Biochemist: How does an antibody hold a surface where leucine, valine and methionine lie among acidic and basic side chains? It has to cover the greasy parts without leaving buried charges unpaired. Our target is an HTH arsR-type domain-containing protein, and the binder is an antibody Fv.

The target sequence is MDVAHAQVDVQELADLFKVLGDPTRIRIVQQLLNKEMCVTDIAESMGMGQSAISHQLRVLRQARLVTFRKEGKTVMYSLNDEHVVMLLSQGIEHVSHQ

The starting design is VH: EVQLVESGGGLVQPGGSLRLSCAASGFSISNNLIHWVRQAPGKGLEWVGWIYTYIGRADYADSVKGRFTISADTSKNTAYLQMNSLRAEDTAVYYCARLFDGDNYWGQGTLVTVSS VL: DIQMTQSPSSLSASVGDRVTITCRASQDIYKTLAWYQQKPGKAPKLLIYSASTLHSGVPSRFSGSGSGTDFTLTISSLQPEDFATYYCQQYEIRSYTFGQGTKVEIK

The predicted pose of the binder on its target:
């Protein structure tokens, strides 16, 4: 992508980073970088209630940061696409000095 | 110039194994997803899986999970597709590809034939 | 799993015709969709990504539209070199999937 010449909605970009600017949502997204997870597994990993995690996933889905698929009767969440994977990976590299 | 070159295709018996290679040049695989896509003779395109070596993660289509493994050697800028427990329906041209918006590059493909 | 259903599976058209191919996703994929052209014996070529963004070097007679679950590839005036098979592909991570293809033949 030619980032310098991209036609970007600055408000939409700012809103994306506002959604990511939450420690709970960052922890969820970081876990999904490693593997696909259902709500129950995310909730257990974070020590939070399933209702609270479902709410966070809805916010993340509305921002197109996560997506889901059905695996039998279970809904499995993952990062939405490669752009989200790259964005998170680069952010982690930056703060981790890798 | 970006290039992807597959190799390692051939004839193999059902139940057998084969390892394909995807040598990349013009970009580094260490921070890019590399995909495998296959096409059975006269059929459509079927995504097989991808690898992202930066985090050591690979994912697979349901049709190949448990039988195929994607790996990479970043020092050789090469991805691999290890195919085990091969079946007749795995017969296809196998492509490796970079599929990231306008960064869309495919190899020439390598033919895998699974038959007795 | 996200299923991608193309329509029609094949069509016959004359040079100069307007051709429309549709692609339907089994769940909301927003604009995470690409269109490819493939000629026999060759790897696919990208035409459109992000539902409507024309890839560099692709003729302006190709256009894409749609969001959510319903997407369209349009060729505004079919040319002889456009006889090929066309595929849509969703690329949300975890389950990249292609439509079954649409073969465009000369009438």
């Amino acid at each position: 992508m030619d980032v310098a010449h991209a036609q970007v909605d600055v408000q939409e970009l700012a809103d994306l980073f506002k959604v990511l600017g939450d420690p709970t949502r960052i922890r969820i997204v970081q876990q999904l970088l490693n593997k696909e997870m259902c709500v129950t597994d995310i909730a257990e990993s974070m020590g939070m209630g399933q209702s609270a995690i479902s709410h966070q996933l809805r916010v993340l889905r509305q921002a197109r940061l996560v997506t889901f698929r059905k695996e039998g009767k279970t809904v499995m969440y993952s990062l939405n696409d490669e752009h989200v994977v790259m964005l998170l990976s680069q952010g982690i590299e930056h703060v981790s000095h890798q | 110039e970006v290039q992807l070159v597959e190799s390692g295709g051939g004839l193999v018996q059902p139940g057998g194994s084969l390892r394909l290679s995807c040598a990349a040049s013009g970009f580094s695989i260490s921070n890019n997803l590399i995909h495998w896509v296959r096409q059975a003779p006269g059929k459509g395109l079927e995504w097989v899986g991808w690898i992202y070596t930066y985090i050591g993660r690979a994912d697979y289509a349901d049709s190949v999970k448990g039988r195929f493994t994607i790996s990479a050697d970043t020092s050789k800028n090469t991805a691999y597709l290890q195919m085990n427990s091969l079946r007749a329906e795995d017969t296809a041209v196998y492509y490796c590809a970079r599929l990231f918006d306008g960064d869309n590059y495919w190899g020439q493909g390598t033919l895998v034939t699974v038959s007795s | 799993d996200i299923q991608m259903t193309q329509s029609p599976s094949s069509l016959s058209a004359s040079v100069g015709d307007r051709v429309t191919i549709t692609c339907r996703a089994s769940q909301d994929i927003y604009k995470t969709l690409a269109w490819y052209q493939q000629k026999p014996g060759k790897a696919p070529k990208l035409l459109i990504y992000s539902a409507s963004t024309l890839h560099s070097g692709v003729p302006s007679r190709f256009s894409g539209s749609g969001s959510g679950t319903d997407f369209t590839l349009t060729i505004s005036s079919l040319q002889p070199e456009d006889f090929a098979t066309y595929y849509c592909q969703q690329y949300e991570i975890r389950s990249y999937t292609f439509g079954q293809g649409t073969k465009v033949e000369i009438k």

Structural biologist: Every structure and outcome here comes from computation, with no assay behind it. Numbering runs sequentially along each chain, not by an antibody scheme, and VH or VL marks the binder's residues.

Biochemist: Take VH N31F/N32F with VL Q27W. Both asparagines, in CDR-H1, graze target M86, and the CDR-L1 glutamine hydrogen-bonds to the backbone of target F68. Is complex formation favoured or disfavoured?

Structural biologist: Strongly disfavoured in the prediction, with no reliable placement of the antibody. Three new aromatics may be too bulky, and the glutamine's bond is probably lost. The starting design stays as the parent, our best so far.

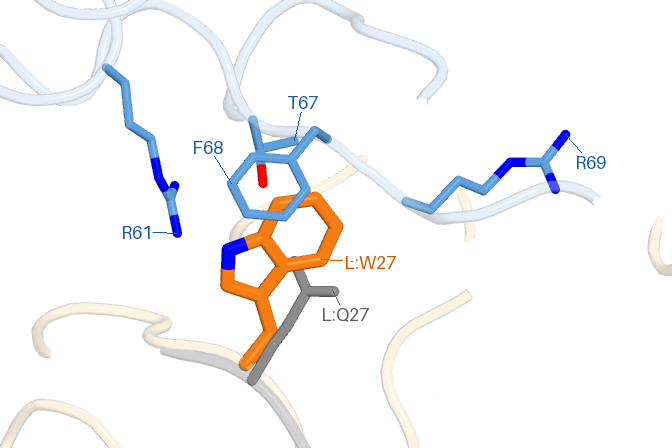
VL Q27W overlaid on the parent's pose near target T67, F68 and R69, with the old side chain gray, the new one orange and target residues blue. Here and below, any dashes link polar atoms that lie close in one sampled model; only those that persist from model to model count as bonds in the text.

Biochemist: In CDR-H3, VH L99 brushes target E82, VH F100 rests on target E82, H83 and M86, and VH D101 hydrogen-bonds to that histidine. Would VH L99R/F100L/D101E strengthen the grip?

Structural biologist: No, the predicted grip is far weaker, and no convincing complex emerges. Losing the ring's broad contact could be responsible, though the other mutations may contribute.

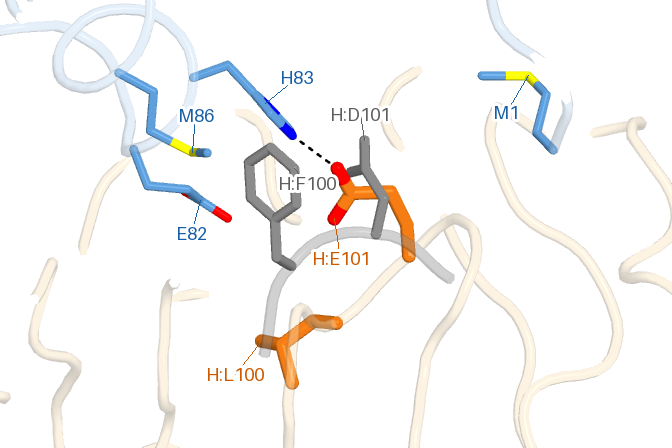
VH F100L/D101E beside target E82, H83 and M86.

Biochemist: Consider VH R57K with VL I93G/Y96I. The CDR-H2 arginine hydrogen-bonds to the backbone of target L32 and L33. In CDR-L3, the isoleucine lies along target L79 to E82 and V85, while the tyrosine just reaches E82. Harmful or helpful?

Structural biologist: Very harmful, as modelled, and the binding geometry is uncertain. Glycine removes the isoleucine's packing surface, and lysine keeps arginine's charge without its spread of hydrogen-bond donors. Either could matter.

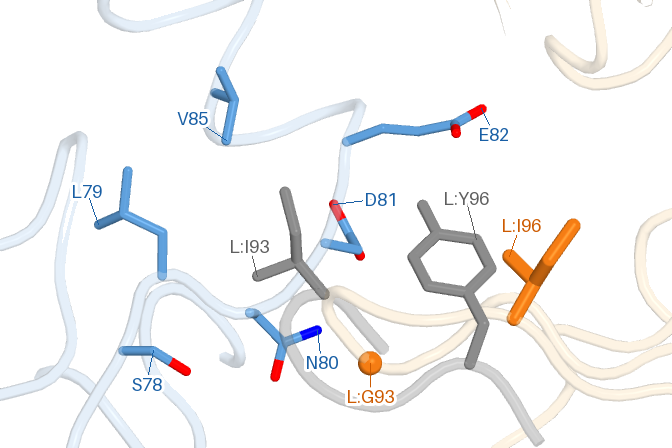
VL I93G/Y96I with target L79, N80, D81, E82 and V85.

Biochemist: VH R57H with VL D28S/Y30F changes that same backbone-binding arginine, plus two CDR-L1 residues at target R64: the aspartate forms a salt bridge with it, and the tyrosine leans on it. Does this compromise binding relative to the parent?

Structural biologist: Yes, predicted binding suffers badly. Without a trustworthy pose, I can only infer that histidine is too short to reach the target backbone, or that the salt bridge is missed.

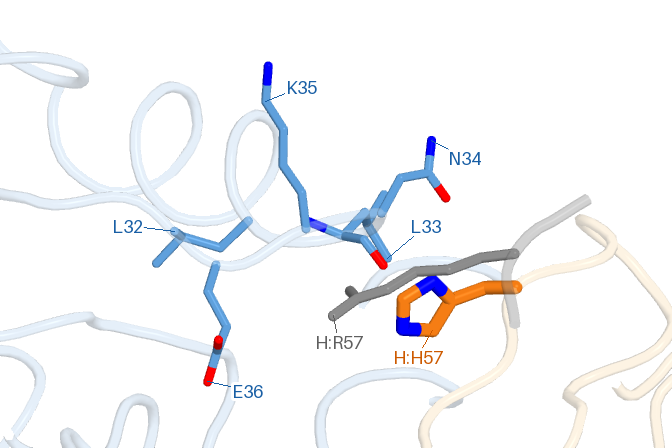
VH R57H near target L32, L33, N34 and K35.

Biochemist: What is the expected outcome of VH Y52Q with VL Y30R/R94D? VH Y52 covers target V85, M86 and S89, and VL Y30 meets target R64. VL R94 pairs with target E36 but sits near the positive target R69.

Structural biologist: Probably much diminished binding, with no dependable arrangement of the chains. The mutant gives up aromatic packing and may put like charges beside target R64 and E36.

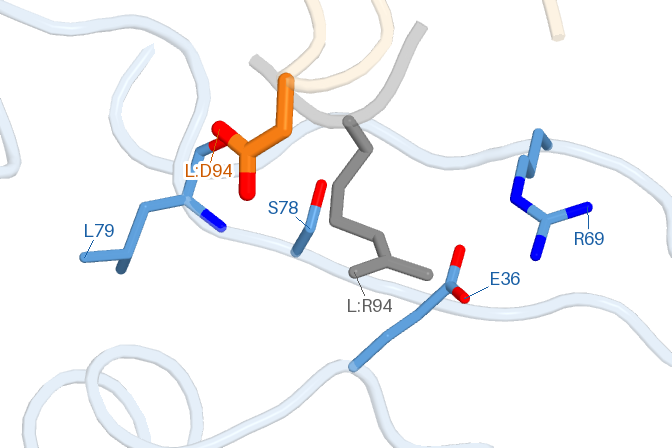
VL R94D superimposed on the parent's pose, with target E36 and R69.

Biochemist: Now VH L33N/Y54H with VL R94Y. The leucine touches target E82, the tyrosine lies on target S89 and hydrogen-bonds to E93, and the arginine bridges to target E36. Is the complex favoured or disfavoured?

Structural biologist: Heavily disfavoured, by the computation. It yields no credible pose to inspect, but disturbing three separate contacts may be more than this interface tolerates.

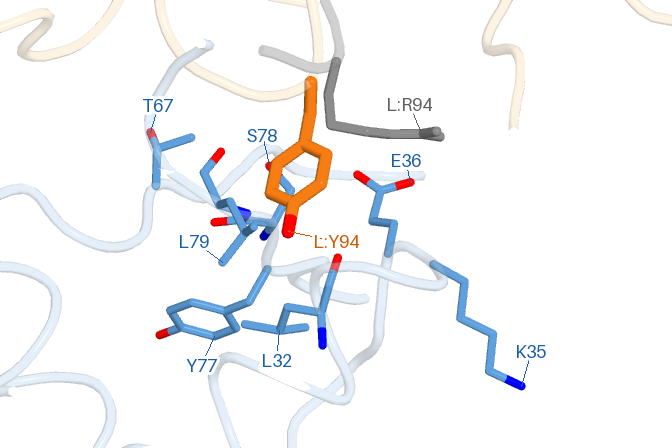
VL R94Y laid over the parent's pose near target K35, E36 and S78.

Biochemist: Would VH Y54K alone, replacing the tyrosine that meets target S89 and E93, tighten the hold?

Structural biologist: No, it is predicted to loosen it greatly, leaving the antibody's position unresolved. Lysine near glutamate looks attractive on paper, but in this parent a flexible chain may not make up for the ring.

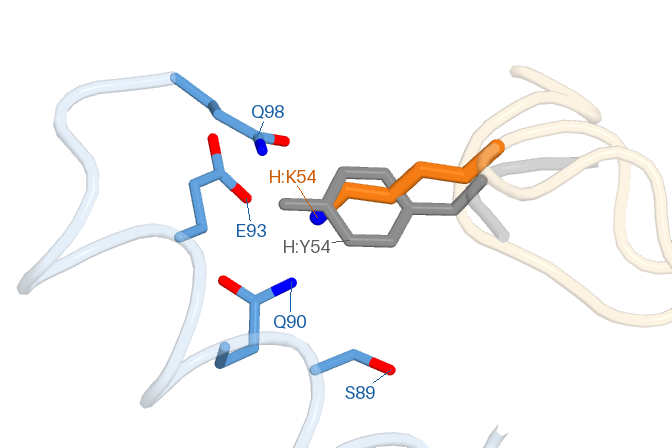
VH Y54K placed on the parent's pose beside target S89, Q90 and E93.

Biochemist: VH L33F changes only the CDR-H1 leucine lying against target E82. Is that harmful or helpful?

Structural biologist: Helpful, according to the prediction. The phenylalanine keeps target E82 and also reaches V85. Meanwhile VH H35 gains a hydrogen bond to target E82, and VL Y96 settles against it. The larger ring plausibly fills spare room and seats its neighbours better. This mutant becomes the parent.

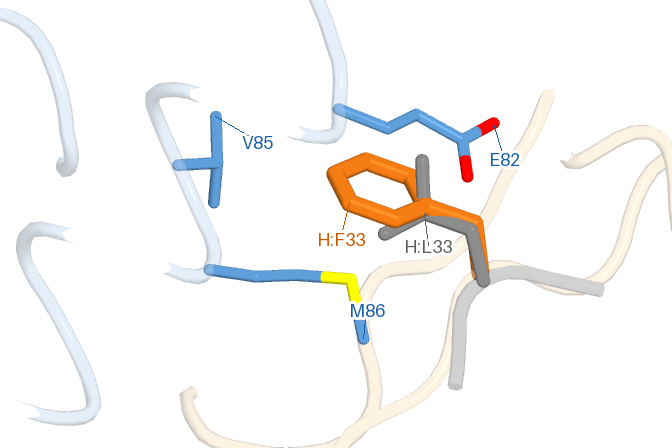
VH L33F with target E82, V85 and M86.

Biochemist: VH S28, also in CDR-H1, has no consistent contact with the target. Does VH S28T compromise binding?

Structural biologist: No, its computed binding about matches the parent's. Threonine finds no lasting contact either, so the extra methyl seems immaterial. The parent keeps serine.

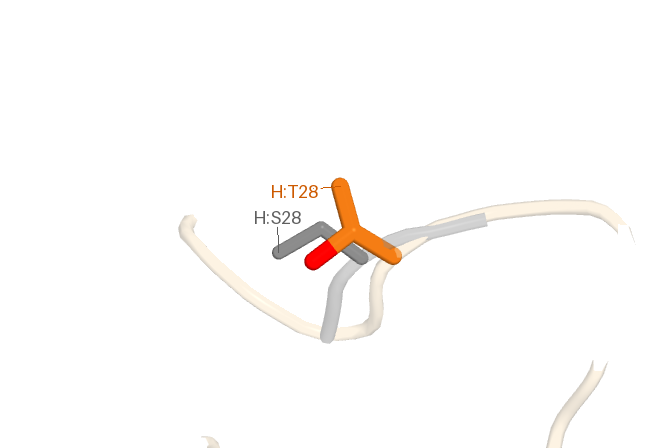
VH S28T, with no target residue close enough to draw.

Biochemist: What should we expect from VH F33N, at the ring that sits on target E82 and V85?

Structural biologist: Probably far poorer binding, and no well-defined complex is predicted. Asparagine is small and polar, so it likely cannot supply the packing that leucine offers and phenylalanine extends.

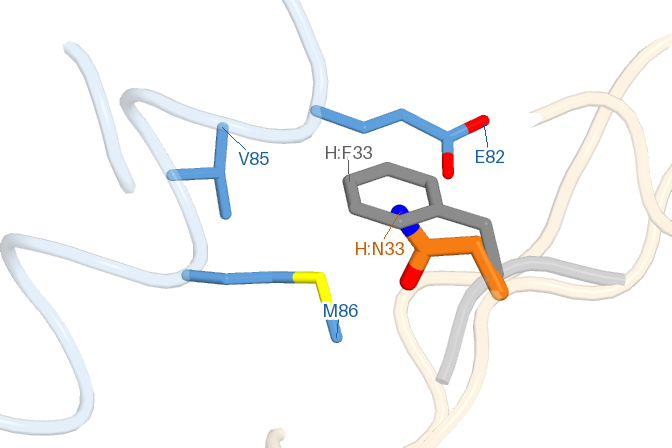
VH F33N overlaid on the parent's pose near target E82, V85 and M86.

Biochemist: Take VH Y54K with VL E92Q/R94N. In this parent the tyrosine rests on target S89, and the glutamate hydrogen-bonds to target T67. The arginine pairs with target E36 while pressing against R69. Favoured or disfavoured?

Structural biologist: Favoured in the prediction, and all three mutations pass into the new parent. VH K54 keeps target S89 and forms a salt bridge with E93. VL Q92 hydrogen-bonds to target T67 and N80. VL N94 gives up the bridge to target E36, but bonds to the F68 backbone and touches R69 without a like charge.

Since VH Y54K alone was very damaging in the starting design, its effect may depend on VH F33 or the VL mutations, or those VL mutations may outweigh its cost. None of the three can take sole credit.

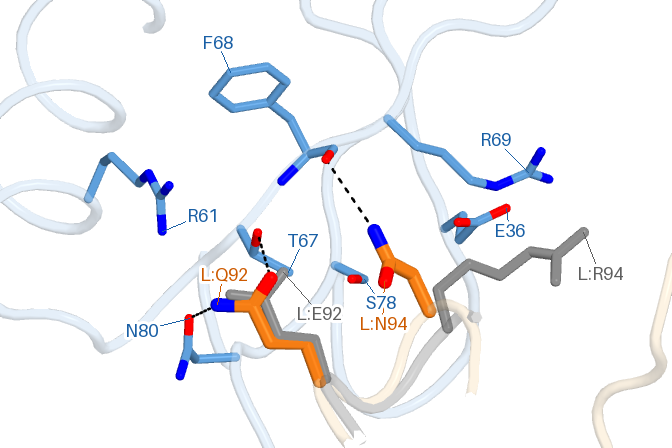
VL E92Q/R94N among target E36, T67, F68, R69 and N80.

Biochemist: VH S28 still makes no persistent contact with the target. Would VH S28T strengthen the grip in this parent?

Structural biologist: No, modelled binding stays roughly where it was. Threonine again fails to engage the target, which probably explains it, and the mutation is not kept.

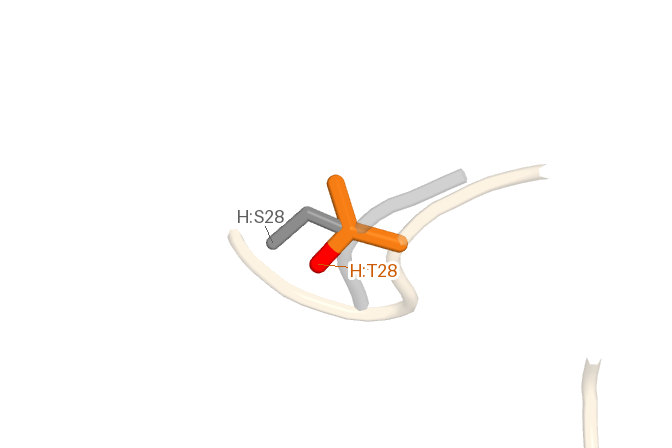
VH S28T, without any target residue in drawing range.

Biochemist: How about VL Y30G/T32L/I93L? The tyrosine lies against target R64, and the threonine skims target N80 and D81. The isoleucine runs along target L79 to E82, with a backbone-to-backbone hydrogen bond to N80. Harmful or helpful?

Structural biologist: Predicted to be helpful, so this becomes the parent. VL L32 now packs against target D81. VL L93 keeps the backbone bond and contacts target L79, D81, E82 and V85. VL G30 hardly reaches target R64, and VL Q92 loses its bond to target N80. Better packing by the leucines may outweigh those losses, though no mutation is isolated here.

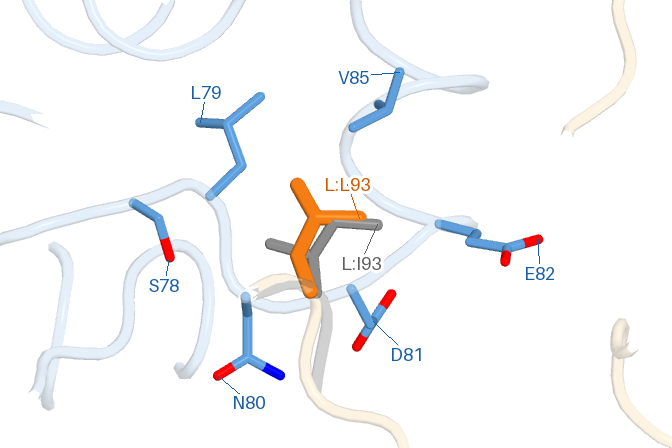
VL I93L alongside target L79, N80, D81, E82 and V85.

Biochemist: VH F33 now covers target E82, V85 and M86, and VH K54 pairs with target E93. VH R57 holds the backbone of target L32 and L33 while lying on N34 and K35. Does VH F33M/K54F/R57L compromise binding?

Structural biologist: Yes, predicted binding is weaker. VH M33 contacts only target E82, adding a backbone hydrogen bond to it. VH F54 touches target S89 and E93 with no salt bridge, and VH L57 retains just target N34. Elsewhere, VH H35 and VL L93 lose their hold on target E82, and VH Y52 loses a hydrogen bond to target S89. The hydrophobic replacements seem to preserve the docking while shedding polar bonds. The parent stays.

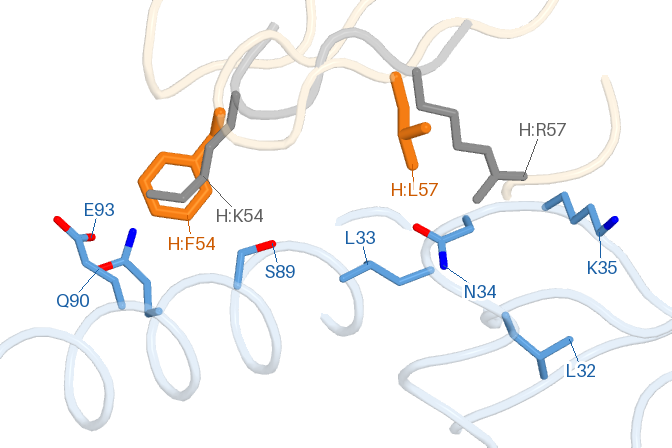
VH K54F/R57L with target L32, L33, N34, S89 and E93.

Biochemist: VH F33N/K54R/R57D replaces the same ring on target V85, lysine at target E93 and backbone-binding arginine. What is the expected outcome?

Structural biologist: Probably a severe loss of binding, with no settled pose. VH F33N was already very damaging alone, and an aspartate side chain cannot donate arginine's hydrogen bonds. That leaves VH K54R impossible to judge.

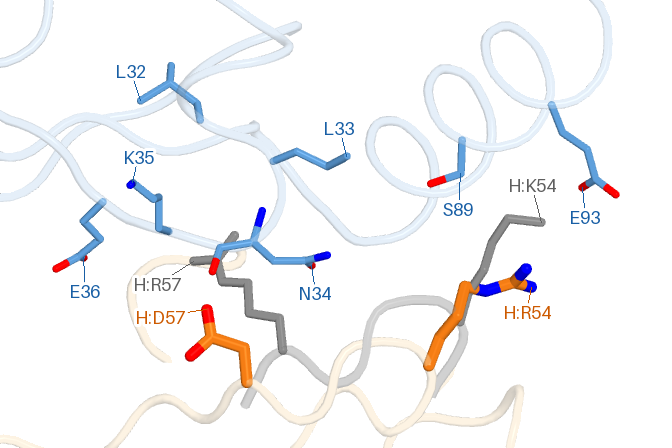
VH K54R/R57D near target L32, L33, E36, S89 and E93.

Biochemist: Which design comes out best overall?

Structural biologist: The one carrying VH L33F/Y54K and VL Y30G/T32L/E92Q/I93L/R94N. It is predicted to bind far better than the start, and its interface is modelled with confidence.

Its sequence is VH: EVQLVESGGGLVQPGGSLRLSCAASGFSISNNFIHWVRQAPGKGLEWVGWIYTKIGRADYADSVKGRFTISADTSKNTAYLQMNSLRAEDTAVYYCARLFDGDNYWGQGTLVTVSS VL: DIQMTQSPSSLSASVGDRVTITCRASQDIGKLLAWYQQKPGKAPKLLIYSASTLHSGVPSRFSGSGSGTDFTLTISSLQPEDFATYYCQQYQLNSYTFGQGTKVEIK

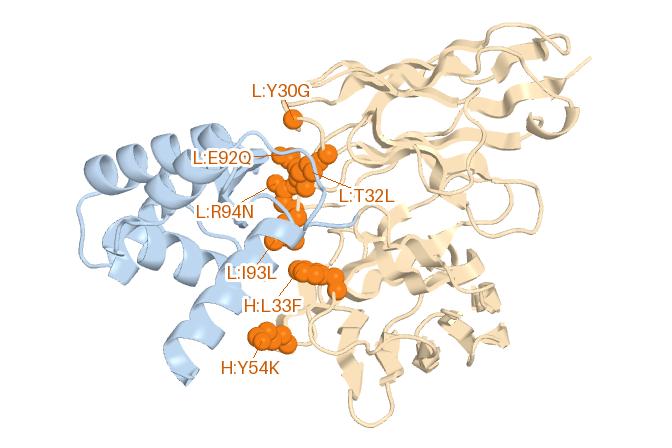
The whole final complex, with the target pale blue, the binder pale orange and side chains that differ from the start as orange spheres.

Biochemist: So what does this target want from a binder?

Structural biologist: The predictions favour large hydrophobic side chains around target E82, V85 and M86. The clearest case is phenylalanine at VH 33, which works alongside VH Y52, VH F100 and VL L93, with VL L32 on neighbouring target D81. Within that cluster, VH H35 and VL Y96 give target E82 hydrogen-bond partners.

Around it, they favour matched polar groups: VH R57 at the backbone of target L32 and L33, VH D101 at target H83, and VL D28 at target R64. Neutral amides at VL 27, 92 and 94 suit the target strand from T67 to R69. Lysine at VH 54 can pair with target E93, but it appears in an improved design only with other mutations.

They argue against a small polar residue at VH 33. Less directly, since the mutations came in groups, they also argue against replacing VH R57, removing the rings at VH 52 and 100, or cutting VL 93 down to glycine.